Q: The target is an ester cyclase from Paenibacillaceae: MELEYLEAFPDKRYTVEEMIAQGEKVLVRMTVKGTHTGTFFGTAPTGNSIDVTLYRQYRVVDGKITEHRGWIDMVTMWHQLQAG

The starting design is a 67-residue minibinder: SIRLNVEPDANLSLKEYEKGIKKYEKLVEKYEKKANKSQKNLVKFVAYHVILENFREFYGEKLAAAQ

Folding the sequences together gives this model.
Amino acid sequence: MELEYLEAFPDKRYTVEEMIAQGEKVLVRMTVKGTHTGTFFGTAPTGNSIDVTLYRQYRVVDGKITEHRGWIDMVTMWHQLQAG
Amino acid sequence: SIRLNVEPDANLSLKEYEKGIKKYEKLVEKYEKKANKSQKNLVKFVAYHVILENFREFYGEKLAAAQ
């Protein structure tokens, strides 16, 4: 249920900040925090922490989640990895 | 706009994780049937789905560590 590149942060934790429903869709705004201990787009682990916004959108049809999409603040994440 | 803790305590026993999984499976099933009746029910369905997934993940990690 998560973006594949977040596997670089195996200790990652999510906090739901807001949930908004419209039609069949639920948009979830999250904060994700973690430590860069895995390889991230070819970048070796830095040991730096991330603290960024993640959005997930779920579509629910006939009581089933039929799709979900994720968007993450990649610019801020990349900046956090280089700050150390 | 209400903050929600969707992750279980990382220090629960295997049996406590199993209990939470059963609880949230029942809630997901309940709100699966109600999801099309209101926005509040749809939000609850998704919220319980996320919580259940986290319980299953934490349980799986603890089970693997016990081997």
């Amino acid at each position: 249920m998560e973006l594949e590149y977040l596997e670089a942060f195996p200790d990652k934790r999510y906090t739901v900040e807001e949930m908004i429903a419209q039609g069949e869709k639920v948009l979830v705004r999250m904060t994700v925090k973690g430590t860069h201990t895995g390889t991230f787009f070819g970048t070796a682990p830095t040991g730096n922490s991330i603290d960024v916004t993640l959005y997930r959108q779920y579509r629910v049809v006939d009581g089933k989640i039929t799709e979900h999409r994720g968007w993450i603040d990649m610019v801020t994440m990349w900046h956090q990895l280089q700050a150390g | 706009s209400i903050r929600l803790n969707v992750e279980p305590d990382a220090n629960l026993s295997l049996k406590e994780y199993e209990k939470g999984i059963k609880k949230y499976e029942k809630l997901v099933e309940k709100y699966e049937k109600k999801a099309n009746k209101s926005q509040k029910n749809l939000v609850k369905f998704v919220a319980y789905h996320v919580i259940l997934e986290n319980f299953r993940e934490f349980y799986g990690e603890k089970l693997a560590a016990a081997q």

Where do they meet?

A: Mostly on the target's strands. The binder's N-terminal stretch runs beside target residues Arg13 to Glu17, while its second helix covers a hydrophobic patch formed by Met19, Val26, Tyr58, Val60 and Ile65. All structures and outcomes here are computed, not measured.

Q: Does a mutant with I2M, P8I and E32Q gain or lose predicted affinity?

A: It gains, and becomes the baseline. The pose shifts, with the binder's loop residue Met2 and strand residue Ile8 forming backbone hydrogen bonds to target Met19 and Tyr14, though binder Arg3 loses a salt bridge. Gln32, in the first helix, adds a hydrogen bond to target Gly63. Proline lacks a backbone NH, so replacing it may ease strand pairing, but no single change can take the credit.

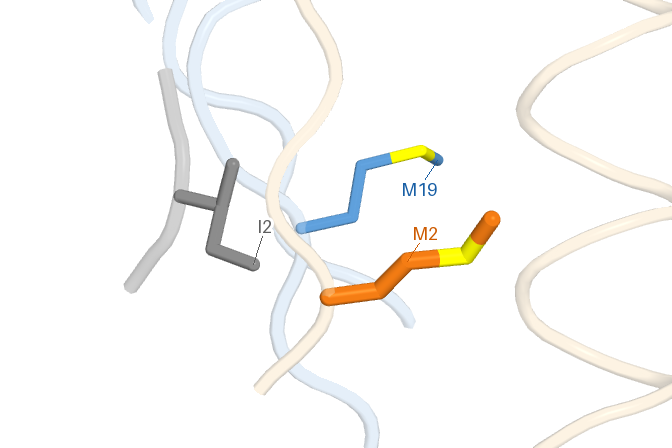
I2M near target Met19, with the old binder laid onto the new pose, the old side chain gray, the new one orange and the target blue. These views use one predicted model apiece and draw its polar contacts as dashes; a bond that most other predictions lack is treated as absent in the text.

Q: Would E7Y help or hurt the modelled interaction?

A: Neither, really, so the baseline stands. This strand position loses its salt bridge to target Arg13, but tyrosine still rests against that arginine, which may compensate.

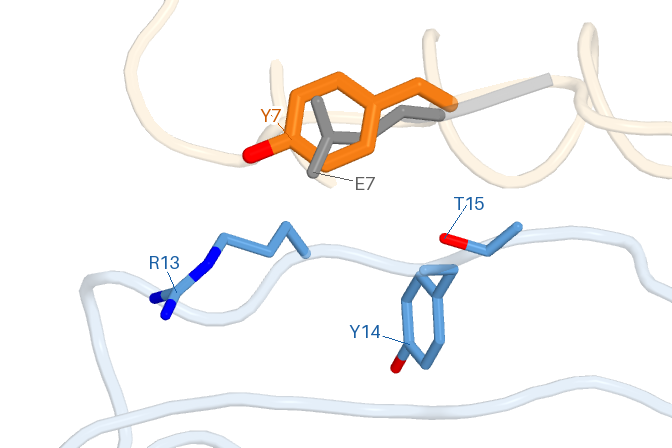
E7Y with target Arg13, Tyr14 and Thr15.

Q: Briefly, what do E7F, N11Q and F45N do to predicted binding?

A: They impair it, and are dropped. Binder Phe7 behaves much like the tolerated tyrosine, and loop residue Gln11 reaches target Asp11. In the second helix, Asn45 hydrogen-bonds to target Gly63 but gives up phenylalanine's contacts with Val60 and Ile65. That lost hydrophobic cover is a plausible cause, though it is not isolated.

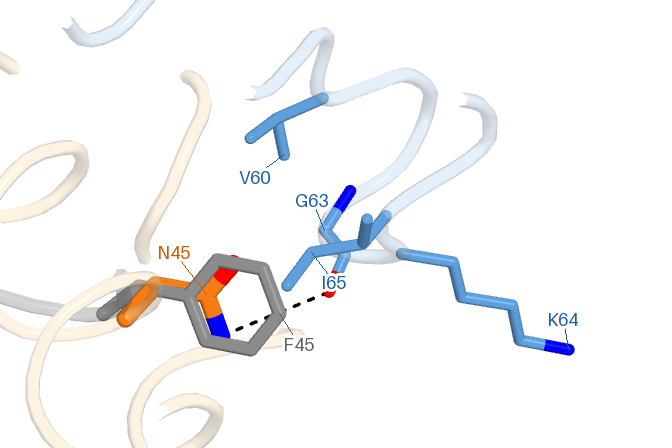
F45N with target Val60, Gly63, Lys64 and Ile65.

Q: Tell me whether the R3K mutant gains or loses affinity.

A: Neither; predicted affinity is about the same, and Arg3 stays. Lysine at this loop position avoids a like-charge approach to target Arg29, but only grazes Glu17 and Glu18.

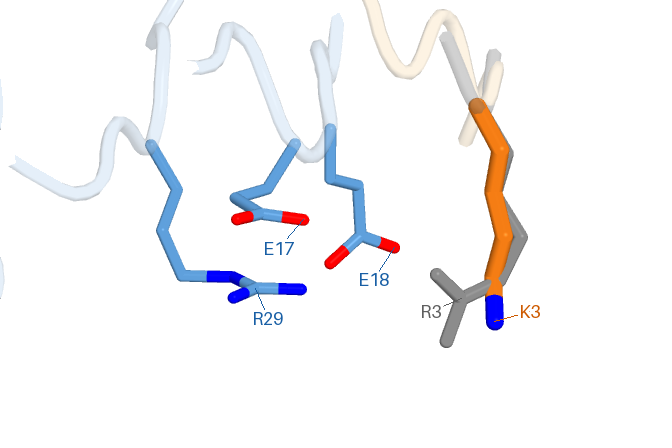
R3K with target Glu17, Glu18 and Arg29.

Q: Would N54I help or hurt?

A: Help, the predictions say, and it joins the baseline. Asn54, in the second helix, hardly reaches the target, whereas isoleucine settles against target Met1 and Tyr14. A nonpolar side chain probably suits those neighbors better than an amide.

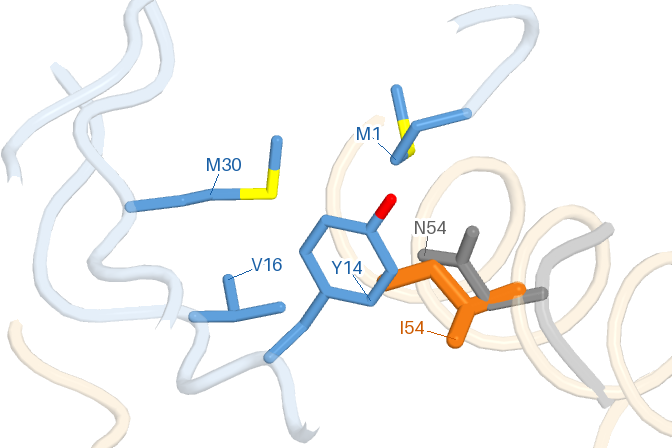
N54I with target Met1, Tyr14, Val16 and Met30.

Q: Briefly: I51V and predicted binding?

A: No real effect, so Ile51 stays. Valine in the second helix makes firmer contact with target Val16, but salt bridges to target Glu18 and Arg56 lapse elsewhere, perhaps offsetting it.

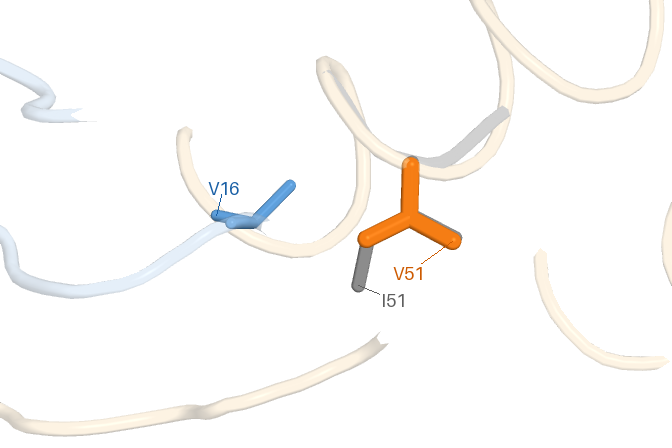
I51V beside target Val16.

Q: Does V50E gain or lose computed affinity?

A: Neither, and it is not kept. On the same helix, glutamate retains valine's contact with target Tyr58, hydrogen-bonds to it, touches Met30 and forms a salt bridge with Arg56. But binder Glu53 loses its own bonds to Tyr58 and Arg56, so one glutamate seems simply to replace the other.

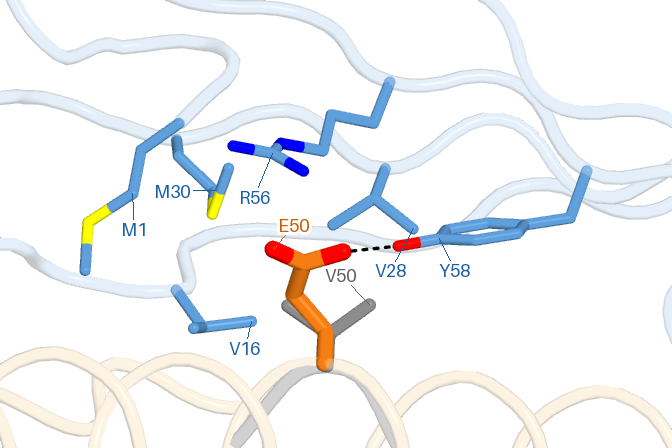
V50E with target residues including Met30, Arg56 and Tyr58.

Q: Would F45V, E53N and I54N together help or hurt?

A: They are predicted to hurt badly, and are discarded. All lie in the second helix. Val45 falls short of target Val60 and Ile65. Asn53 loses glutamate's hold on target Met1, Arg56 and Tyr58, and Asn54 keeps target Tyr14 but loses Met1. The damage may be cumulative, with several points along the helix loosening at once.

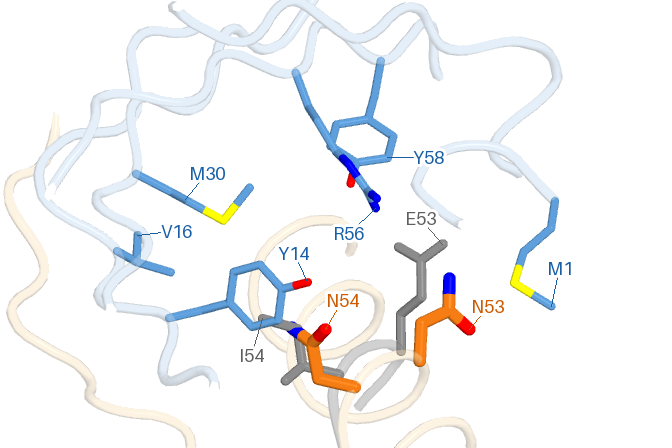
I54N and E53N with target residues including Met1, Tyr14, Arg56 and Tyr58.

Q: In short, A47L and binding?

A: It improves predicted binding and enters the baseline. Ala47, in the second helix, touches only target Met19, while leucine spans Val16 and Met19. Binder Val46 and Val50 also gain contacts, with target Met19 and Met30 respectively. The larger side chain seems to fill spare hydrophobic space.

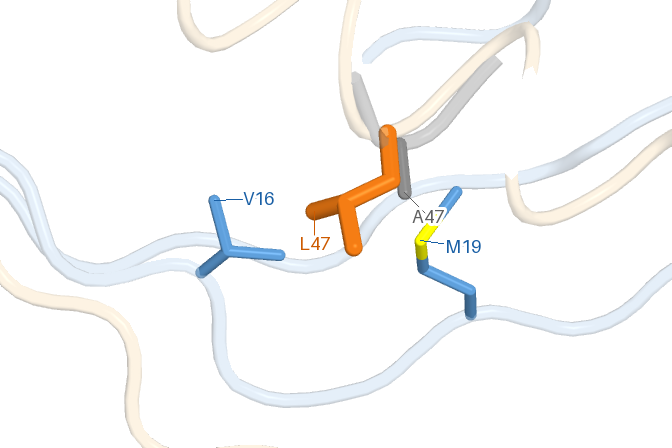
A47L with target Val16 and Met19.

Q: Tell me whether A64K gains or loses affinity.

A: Neither, by prediction, so the baseline holds. Alanine near the second helix's end has no lasting target contact, and lysine forms a salt bridge with target Glu7. Such bridges often yield little when water competes for the charges, which may apply here.

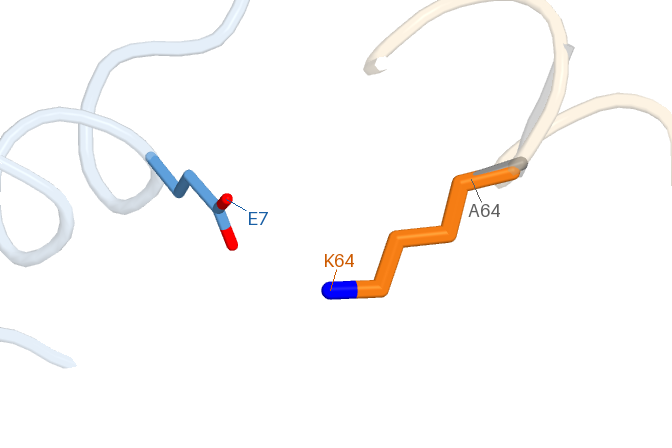
A64K beside target Glu7.

Q: Would N36S help or hurt the modelled interaction?

A: Neither, and Asn36 remains. This first-helix position does not engage the target with either side chain.

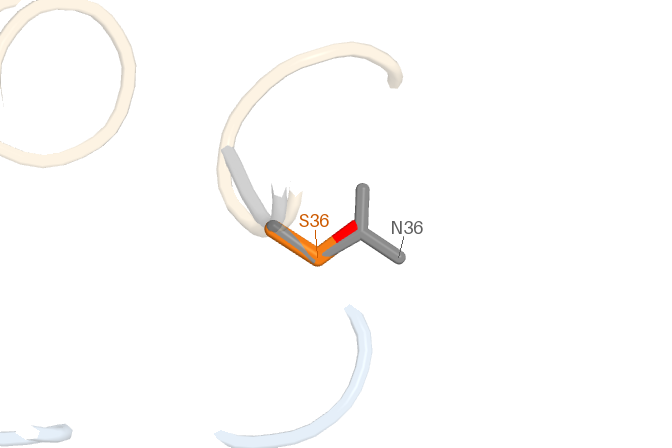
N36S, with no target residue near enough to be drawn.

Q: Briefly: Q32S and expected binding?

A: Essentially no effect, so Gln32 stays. Serine in the first helix no longer nestles against target Gly63 but keeps the hydrogen bond to its backbone, which may be enough.

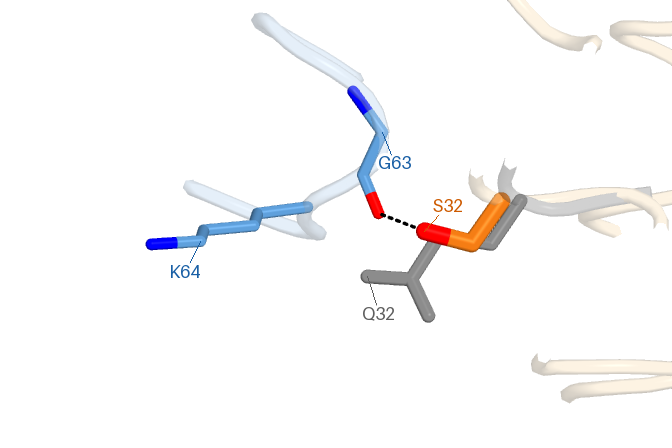
Q32S with target Gly63 and Lys64.

Q: Does the V46W mutant gain or lose affinity?

A: It loses a great deal of predicted affinity and is dropped. Val46, in the second helix, fits among target Met19, Val26 and Tyr58. Tryptophan spreads to target Ala21, Val60 and Gly63 but leaves Tyr58, and binder Gln32 and Gln39 lose their hydrogen bonds to the target backbone. The ring is probably too bulky for its neighbors to stay seated.

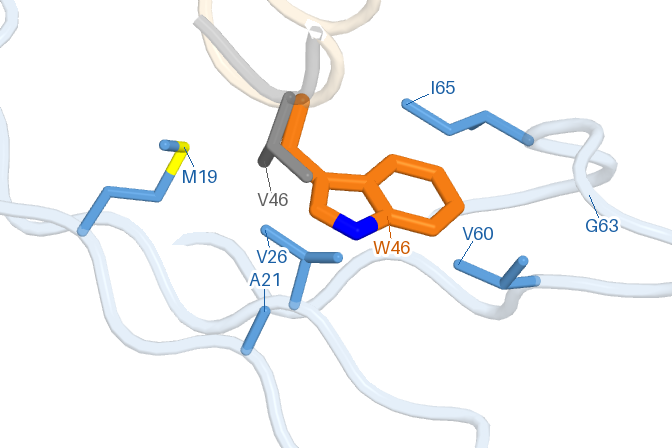
V46W, with the old binder laid onto the new pose, among target Met19, Ala21, Val26, Val60, Gly63 and Ile65.

Q: Would E53D help or hurt?

A: Neither, in the predictions, and Glu53 stays. The shorter acid in the second helix keeps a hydrogen bond to target Met1's backbone but loses Arg56 and Tyr58. It also escapes the like charge of target Glu2, which may balance the loss.

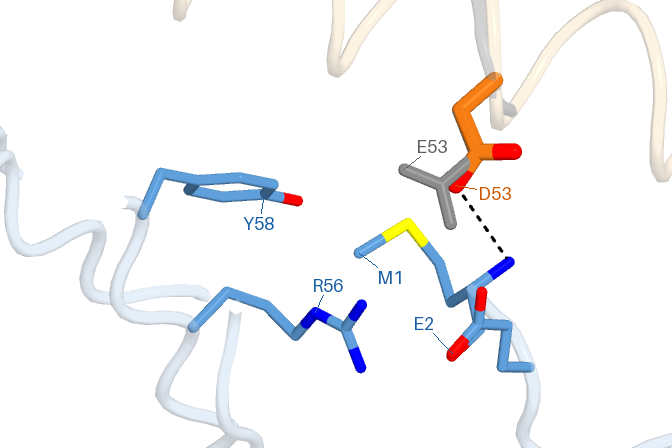
E53D with target Met1, Glu2, Arg56 and Tyr58.

Q: Briefly: L4Y, H49I and E61Y, and predicted binding?

A: They impair it severely, and none is kept. In the binder's loop, Tyr4 preserves leucine's contacts with target Val16, Glu17 and Met19. In the second helix, Ile49 loses histidine's contact with target Tyr58, and Tyr61 trades a salt bridge to target Lys12 for contact with Leu6 and Glu7. Binder Phe45 and Glu53 also slip from target Ile65 and Met1. The losses cluster on the helix, but any of the changes could be responsible.

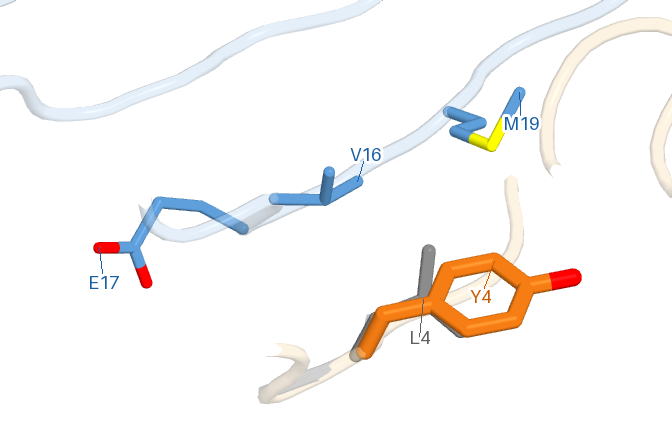
L4Y with target Val16, Glu17 and Met19.

Q: Does a mutant with A10G and A64K gain or lose affinity?

A: It gains predicted affinity, and both changes enter the baseline. Loop residue Ala10 only brushes target Pro10 and Lys12, whereas glycine pairs its backbone with that of Lys12. Binder Lys64 again bridges to target Glu7. Since A64K alone makes little difference, glycine looks decisive, by itself or with the lysine, perhaps because its flexibility lets the backbone pairing extend.

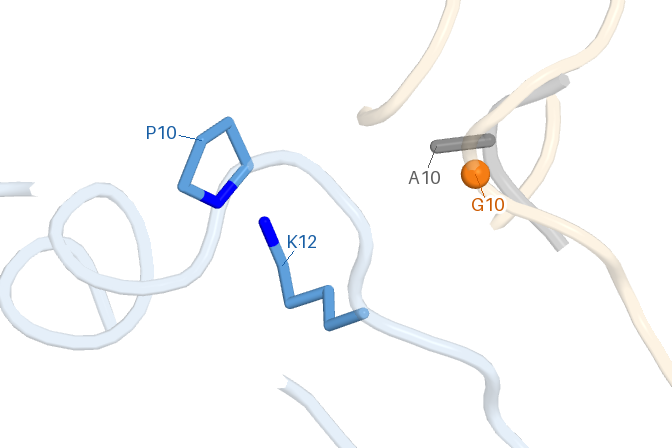
A10G with target Pro10 and Lys12.

Q: Would V6A with E57S help or hurt?

A: Hurt, according to the predictions, so the baseline stands. In the binder's strand, Ala6 retains the backbone hydrogen bond to target Val16. In the second helix, Ser57 loses glutamate's salt bridge to target Lys12 and its hydrogen bonds to Met1 and Tyr14. That looks the likelier cause, although the changes are not separated.

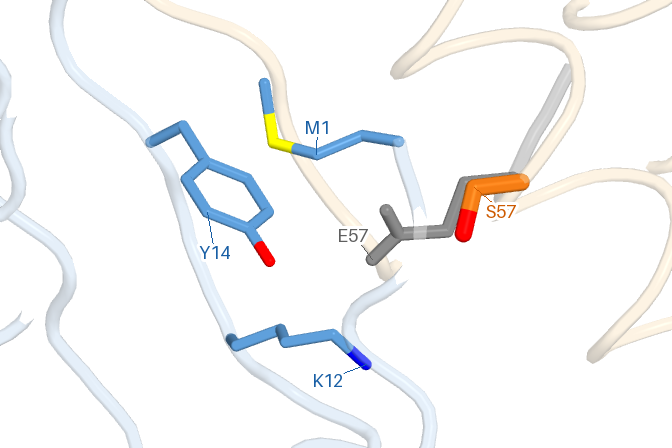
E57S with target Met1, Lys12 and Tyr14.

Q: Which design comes out best overall?

A: The one carrying I2M, P8I, A10G, E32Q, A47L, N54I and A64K. It is predicted to bind far better than the start, with a confidently modelled interface. Its sequence is: SMRLNVEIDGNLSLKEYEKGIKKYEKLVEKYQKKANKSQKNLVKFVLYHVILEIFREFYGEKLKAAQ

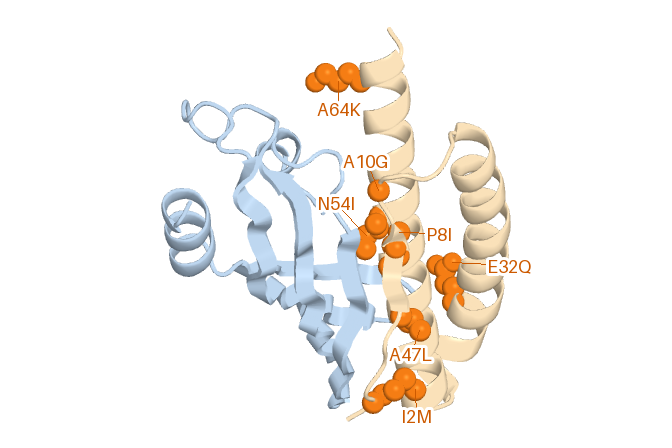
The whole final complex, with the target pale blue, the binder pale orange and side chains that differ from the start as orange spheres.

Q: What does this target want from a binder?

A: The predictions favor backbone pairing along target Lys12 to Met19, through binder positions 2, 4, 6, 8 and 10, with glycine at 10 and probably no proline at 8.

They also favor a fitted hydrophobic face on the second helix: Phe45 over target Val60 and Ile65, a compact Val46 against Met19 and Val26, Leu47 across Val16 and Met19, and Ile54 on Met1 and Tyr14. Around that face, the best design sets His49 against target Tyr58, an acid at 53 near target Met1, and Glu57 and Glu61 by target Lys12, though support for 45, 49, 57 and 61 comes from combined changes.

They argue against tryptophan's bulk at 46 and, less certainly, against shrinking 45 or 57. They give little reward for adding a lone salt bridge, or one that takes a neighbor's partner.